# Fitting a two-helix minibinder to an archaeal transcriptional regulator

The site on this archaeal transcriptional regulator is a long helical stripe of leucines, isoleucines and valines, interspersed with acidic and basic side chains. A binder has to cover the nonpolar stripe while accommodating the charges along it. All structures and binding effects described here come from prediction, not from laboratory measurement.

Target sequence: MFDKFKNDEGGEMVKENTESDESVESKSTVESTSEIGIGELMGKRAKLEEAIDYVGLMIKNLKDKRTSLEKDIEEESVDIKNLKEKLQKVSEYIDEENRGIKELASKRQQVEHEADEVGSIINSLREKLSNVDRVIDDEGTRVKRIKESRESVSD

Starting binder, 91 residues: NSKFIKYLEELKDIIKADKGLQKQLKTYKREINEFIKEIKESELDEEIKKEAIRFLEYLLKRAERNSDEIKEDIPEAVSLAKKIIRELEKQ

Computed backbone of the complex, before any changes:
């Protein structure tokens, strides 16, 4: 959704520097009053009105681009919040898997059930966060190894 | 002329609104960068981190590109308006 680029939206960095312009060689001082033909005046007015209308078009395009960008930022901010919530839930799941052996065994069964049930829910997350499923599996295995390696001890 | 005067007022409003947009964009970018930092410091799998960070960096690039286009187009509108003013003063 970013097919409109170059165009008519505002930035504050305006280089309002003049772009050279009036280098008109026409002796405006000499013939300014000699150009009285109404047909020429009407032609110059038509071109001027056309330029004025073009400024209006540029303004509309600038407004449209600004509105579109503002809307994109707002919608994306919601997506980012949703992503934060999903990652927090995954982190909470990881914390739950770090509990004792009995909970780990029961949790493995629950994870398999939830993985099947959430498979379609995670597909879109997997398109963007495909590593989440692997983290869940790796954390379960890592927790088991950690518990086994220090099982020999203290109580 | 009165139509053109309205356009000049609208152009001034666009320039002012662009300052607000740039401020909004700066906040948006800061929030994304903070989230990227949180992801990097998390215990999530590295592949998940990379995917999430890549998505967030894509959002940053798109917003900057669109904003840069706006900043380039405003001077063009101002330049044309100045030429029109000059022509109106001749007539």
């Amino acid at each position: 959704m970013f097919d409109k680029f170059k165009n008519d939206e505002g930035g504050e960095m305006v280089k309002e520097n003049t772009e050279s312009d009036e280098s008109v060689e026409s002796k405006s001082t000499v013939e300014s009053t000699s150009e009285i033909g109404i047909g020429e005046l009407m032609g110059k007015r038509a071109k001027l009105e056309e330029a004025i209308d073009y400024v209006g078009l540029m303004i509309k395009n600038l407004k449209d681009k600004r509105t579109s960008l503002e809307k994109d930022i707002e919608e994306e901010s919601v997506d980012i919040k949703n992503l934060k919530e999903k990652l927090q839930k995954v982190s909470e799941y990881i914390d739950e898997e770090n509990r004792g052996i009995k909970e780990l065994a029961s949790k493995r069964q629950q994870v398999e059930h939830e993985a099947d049930e959430v498979g379609s829910i995670i597909n879109s997350l997997r398109e963007k966060l495909s590593n989440v499923d692997r983290v869940i599996d790796d954390e379960g295995t890592r927790v088991k190894r950690i518990k086994e390696s220090r099982e020999s001890v203290s109580d | 002329n009165s139509k053109f005067i309205k356009y000049l007022e609208e152009l001034k409003d666009i320039i002012k609104a662009d300052k607000g947009l740039q401020k909004q964009l700066k906040t948006y970018k800061r929030e994304i960068n903070e989230f990227i930092k949180e992801i990097k410091e998390s215990e999530l799998d590295e592949e998940i981190k990379k995917e999430a960070i890549r998505f967030l960096e894509y959002l940053l690039k798109r917003a900057e590109r669109n904003s840069d286009e706006i900043k380039e187009d405003i001077p063009e509108a101002v330049s044309l308006a100045k030429k029109i003013i000059r022509e109106l003063e001749k007539q």

## Lysine in place of Arg62

Upon this mutation in the binder's second helix, the complex is predicted to form more readily. Arg62 makes a salt bridge with target Glu76, whereas lysine pairs with both Glu76 and Asp72, so its ammonium group may sit better between the carboxylates. The pose also shifts, bringing binder Leu25 against target Leu69 and binder Phe55 against target Leu83, which could contribute. This candidate becomes the running best.

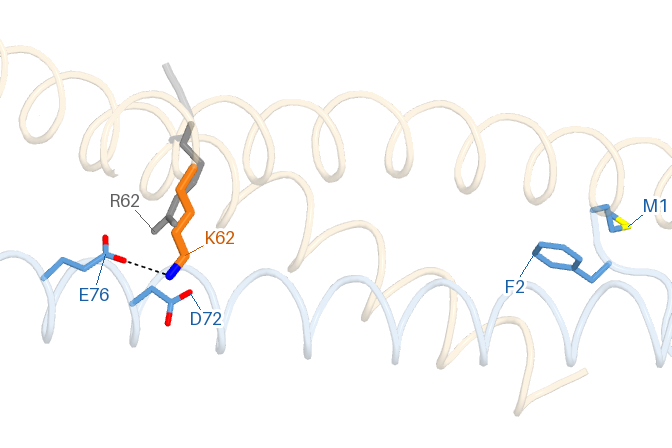
Lysine in place of binder Arg62 near target Asp72 and Glu76, with the old side chain gray, the new one orange and target residues blue. These views use one predicted model apiece and draw its polar contacts as dashes; the text goes by what most predictions agree on, which may be fewer bonds.

## Leucine in place of Gln91

This change at the binder's C-terminus is predicted to be neutral for binding. Glutamine only grazes target Leu48, and leucine does little more, brushing Leu41 and Leu48. Binder Glu87 gains packing against target Leu48 while binder Ile84 and Leu88 lose theirs, suggesting that contact is merely redistributed. Gln91 stays.

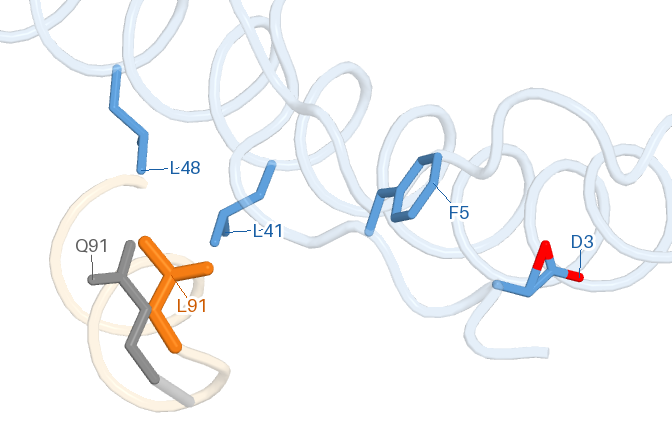
Leucine in place of binder Gln91, with target Leu41 and Leu48.

## Serine in place of Asn1

In the model, serine at the binder's N-terminus appears to be neutral. Asparagine lightly touches target Glu49 and Ile52, and the shorter serine has no lasting contact. There was probably little to lose, and Asn1 stays.

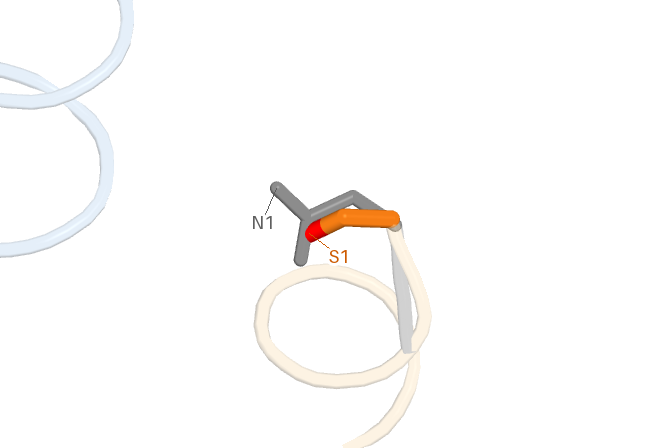
Serine in place of binder Asn1, old binder overlaid on the new pose, with no target residue near enough to draw.

## Arginine in place of Glu87

This candidate is predicted to bind less strongly than the running best. Glu87, late in the second helix, only skims target Leu48, while arginine skims both Leu48 and Lys44. Placing a positive charge near that lysine may be unfavorable, though such faint contacts cannot settle the cause. Glu87 is kept.

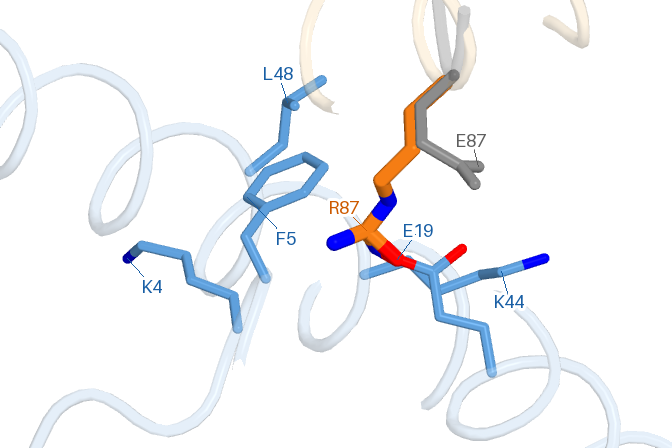
Arginine in place of binder Glu87, old binder overlaid on the new pose, with target Lys44 and Leu48.

## Lysine in place of Tyr28, isoleucine in place of Leu44

With these mutations, the modelled complex forms far less readily. Tyr28, in the first helix, lies against target Ile73 and Ile80 and hydrogen bonds to Glu76. Lysine retains Ile73 but gives up the others, hydrogen bonding to Ser77 instead. In the binder's loop, isoleucine preserves Leu44's contacts with target Leu87 and Val90.

The pose shifts, and binder Ala17, Leu25 and Phe55 lose their packing, although contacts form elsewhere. Losing the aromatic ring is the likelier cause, but neither mutation is tested alone. Both are dropped.

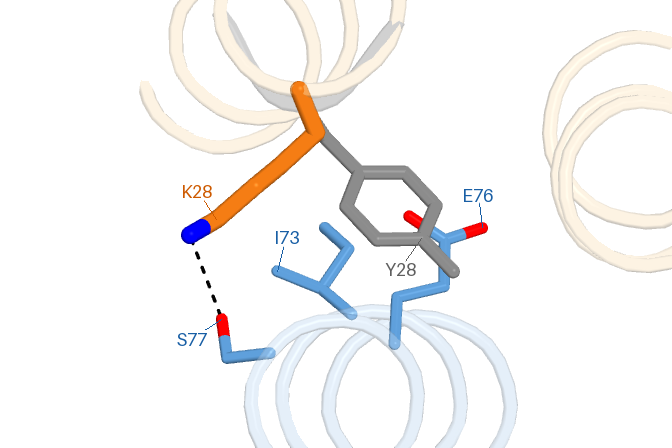
Lysine in place of binder Tyr28, old binder overlaid on the new pose, with target Ile73, Glu76 and Ser77.

## Lysine in place of Ile39, tyrosine in place of Glu89

Together, these changes hurt predicted binding severely. Ile39, in the first helix, rests on target Leu87, while Glu89, in the second, has no stable partner on the target. The candidate cannot be placed reliably, so its new contacts are unknown. A charge against the nonpolar Leu87 would plausibly be costly, but the tyrosine may share responsibility. Neither is retained.

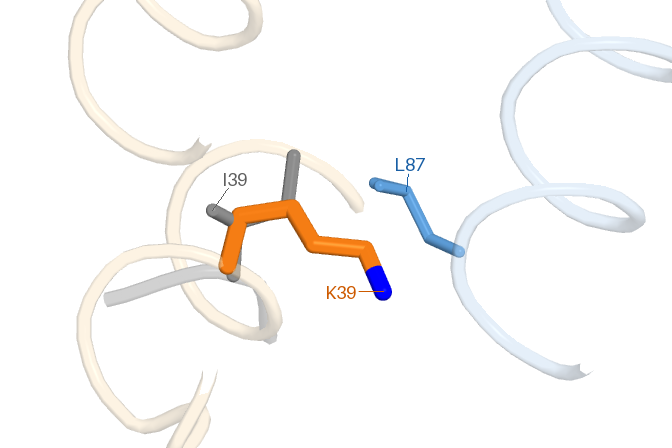
Lysine in place of binder Ile39, the candidate overlaid on the earlier pose, with target Leu87.

## Glutamate in place of Ile5, valine in place of Leu25

According to the prediction, this pair in the first helix appears to boost binding. Position 5 makes no steady target contact with either side chain. Leu25 packs against target Leu69 and Ile73, which the smaller valine hardly reaches. Elsewhere, binder Leu11 gains target Ile59 and binder Ile70 gains target Arg66, while binder Asn66 and Asp73 lose packing on target Leu69 and Leu62, respectively.

Glutamate may suit an exposed position, and valine may let the helices settle differently, but the contacts do not clearly explain the gain or assign it to either mutation. Both enter the running best.

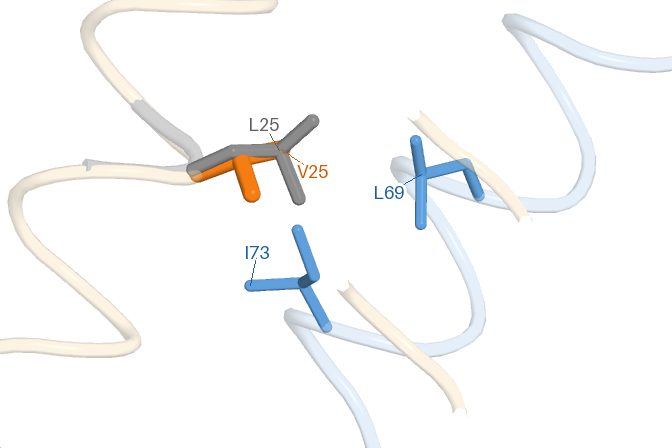
Valine in place of binder Leu25, old binder overlaid on the new pose, with target Leu69 and Ile73.

## Valine in place of Ile14, leucine in place of Gln91

This candidate is expected to bind about as strongly as the running best. In the first helix, Ile14 contacts target Ile59, Leu62 and Lys63, and valine lets go of Ile59. Leu91 packs against target Arg45, where glutamine only grazed Leu48. Binder Tyr7 loses target Val55, while binder Asn66 and Glu87 gain packing. These exchanges may balance, and neither mutation is adopted.

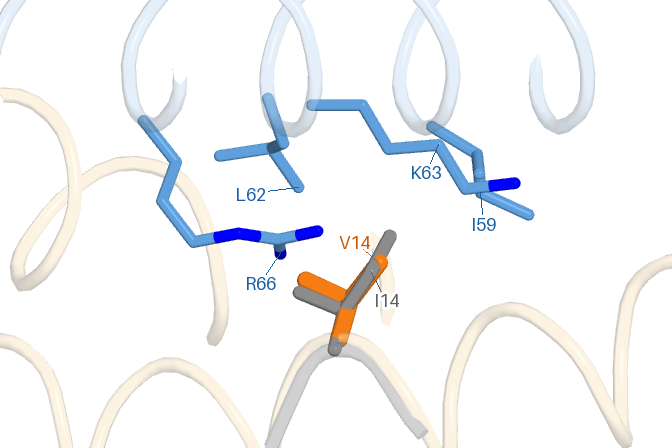
Valine in place of binder Ile14, with target Ile59, Leu62, Lys63 and Arg66.

## Tyrosine in place of Leu21

Upon this mutation in the first helix, the complex is predicted to form less readily. Leucine sits against target Arg66 and Leu69, and tyrosine keeps these while also reaching Glu70. However, binder Ala17 loses target Arg66 and binder Tyr7 loses target Val55. The larger ring may disturb the helix's seating more than its extra reach repays. Leu21 stays.

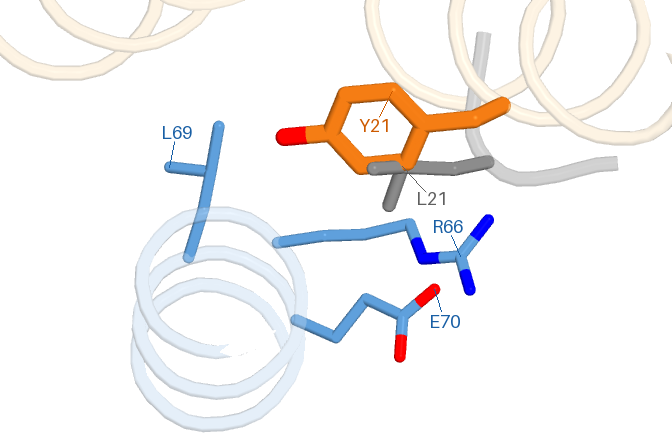
Tyrosine in place of binder Leu21, with target Arg66, Leu69 and Glu70.

## Leucine in place of Ile74

This change in the second helix is computed to be neutral for binding. Both isomers pack against target Leu62, which seems to accept either shape. Binder Leu21 and Val25 gain packing, while binder Tyr7 and Ile14 lose some and binder Lys3 loses its salt bridge to target Glu49. Ile74 is kept.

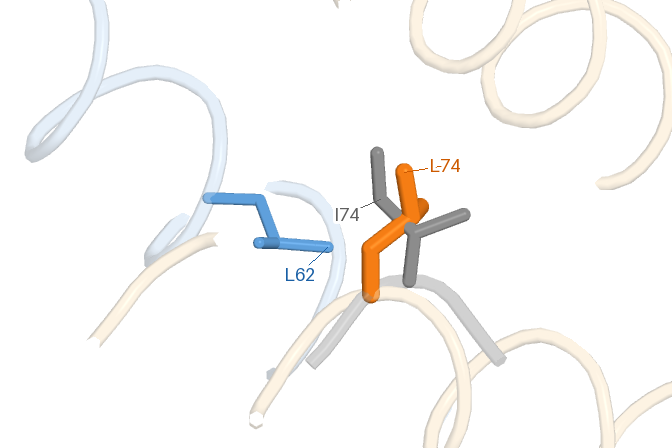
Leucine in place of binder Ile74, with target Leu62.

## Serine in place of Asn1, with Glu5 and Val25 present

In the model, serine again appears to be neutral. Asparagine's faint contact with target Glu49 and Ile52 disappears as before, consistent with a terminus that contributes little. The running best is unchanged.

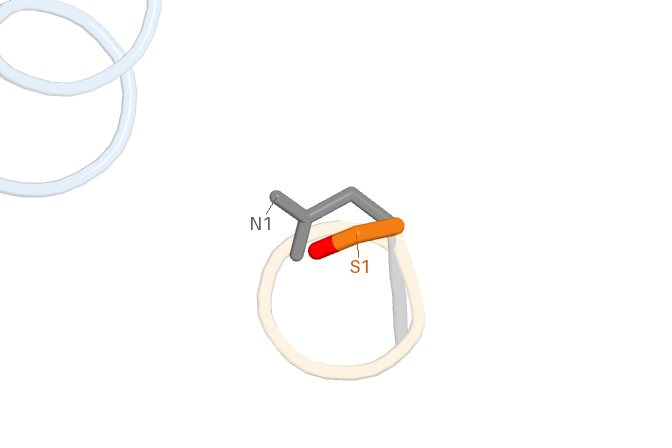
Serine in place of binder Asn1, old binder overlaid on the new pose, with no target residue within drawing range.

## Valine in place of Ile14, alone

This candidate's predicted binding is about as strong as that of the running best. Valine again holds target Leu62 and Lys63 but not Ile59. Binder Tyr7 loses target Val55 and binder Asn66 gains target Leu69, so these shifts need no change at position 91. Binder Tyr7, Glu10 and Leu11 still cover target Ile59, which may explain the tolerance. Ile14 stays.

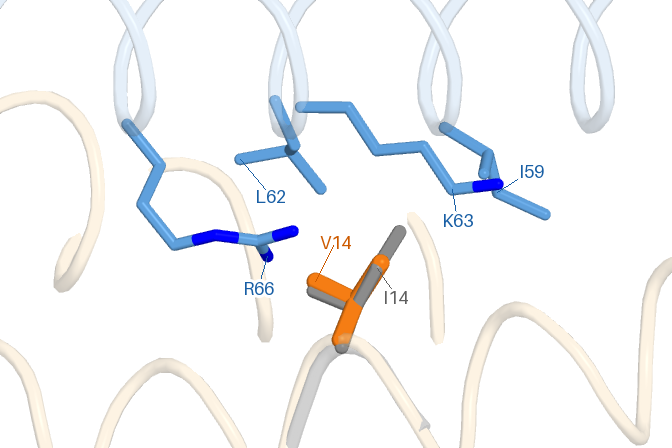
Valine in place of binder Ile14, old binder overlaid on the new pose, with target Ile59, Leu62, Lys63 and Arg66.

## Valine in place of Ile14, asparagine in place of Glu43

With this pair, the modelled complex forms about as readily. Valine behaves as it does alone. In the loop, Glu43 lies near the like charge of target Asp95, whereas asparagine hydrogen bonds to Asp95 and to Ser91, including its backbone, and packs against Ser91 and Ile94. Binder Glu38 also gains a salt bridge with target Lys84.

The chemistry looks more complementary, yet brings no predicted advantage, perhaps because water competes for polar groups at the interface's edge. Neither mutation is carried forward.

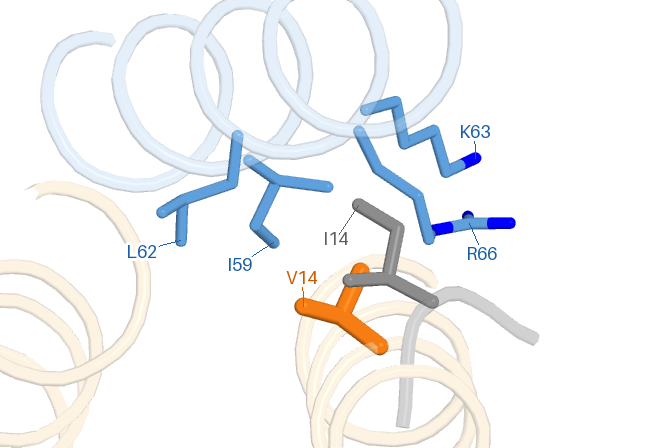
Valine in place of binder Ile14, beside target Ile59, Leu62, Lys63 and Arg66.

## Methionine in place of Leu44

This loop change is predicted to be neutral for binding. Methionine covers target Leu87 and Val90 just as leucine does, suggesting that a flexible nonpolar chain serves equally well here. Leu44 remains.

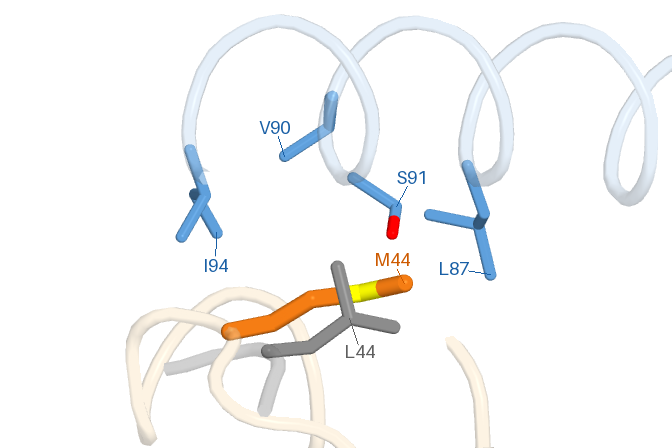
Methionine in place of binder Leu44, with target Leu87, Val90, Ser91 and Ile94.

## Serine in place of Asn1, leucine in place of Gln91

By prediction, changing both termini appears to be neutral. Serine gives up asparagine's light touch on target Glu49 and Ile52. Leucine brushes target Leu41 and Arg45 as well as the Leu48 that glutamine grazed, and binder Glu87 gains packing on that same Leu48. Such glancing contacts probably bury little surface. Neither mutation is kept.

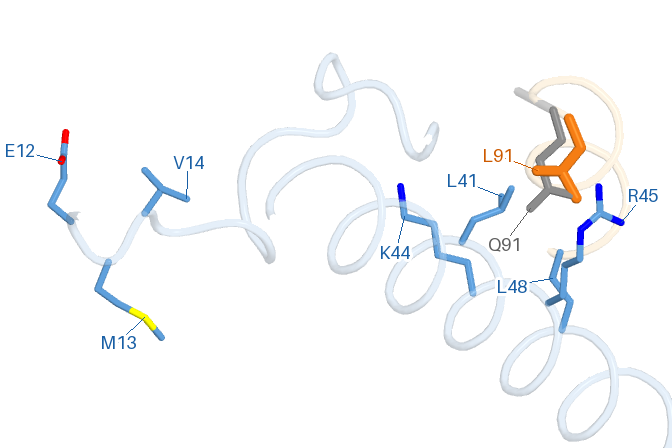
Leucine in place of binder Gln91, with target Leu41, Lys44, Arg45 and Leu48.

## The resulting design

The best design overall carries Glu5, Val25 and Lys62. It is predicted to bind far better than the starting binder, with a confidently modelled interface.

Final sequence: NSKFEKYLEELKDIIKADKGLQKQVKTYKREINEFIKEIKESELDEEIKKEAIRFLEYLLKKAERNSDEIKEDIPEAVSLAKKIIRELEKQ

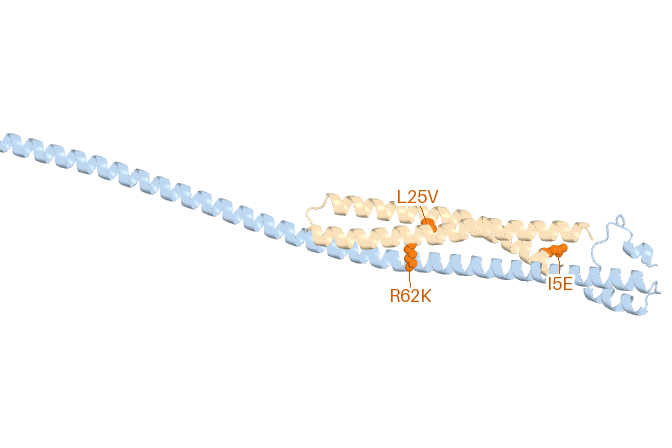
The final complex, with the target pale blue, the binder pale orange and side chains that differ from the start as orange spheres.

## What this target wants from a binder

The predictions favor nonpolar coverage along the whole stripe. At one end, binder Phe4, Tyr7, Leu11, Ile14, Ile74, Ala77, Leu80, Ile84 and Leu88 cover the target from Leu48 to Leu62. Binder Leu21 meets target Arg66 and Leu69. Farther along, binder Tyr28, Ile32, Phe35, Ile39, Leu44, Phe55, Leu56 and Leu59 cover the target from Ile73 to Val90. Many of these positions are never varied, so their roles rest on modelled contacts alone.

Among the charges, the predictions favor lysine over arginine at binder position 62, facing target Asp72 and Glu76. Binder Lys3 pairs with target Glu49 and Asp53, binder Glu10 with target Lys63, and binder Glu69 and Asp73 with target Lys65. Binder Glu5 and Val25 are favored as a pair.

Conservative nonpolar swaps at binder positions 14 and 74, and methionine at 44, are tolerated, while the terminal mutations and Asn43 show no predicted benefit. The predictions argue against tyrosine at binder position 21 and arginine at 87. They also caution against lysine at the packing positions 28 and 39, although each is seen only alongside another mutation.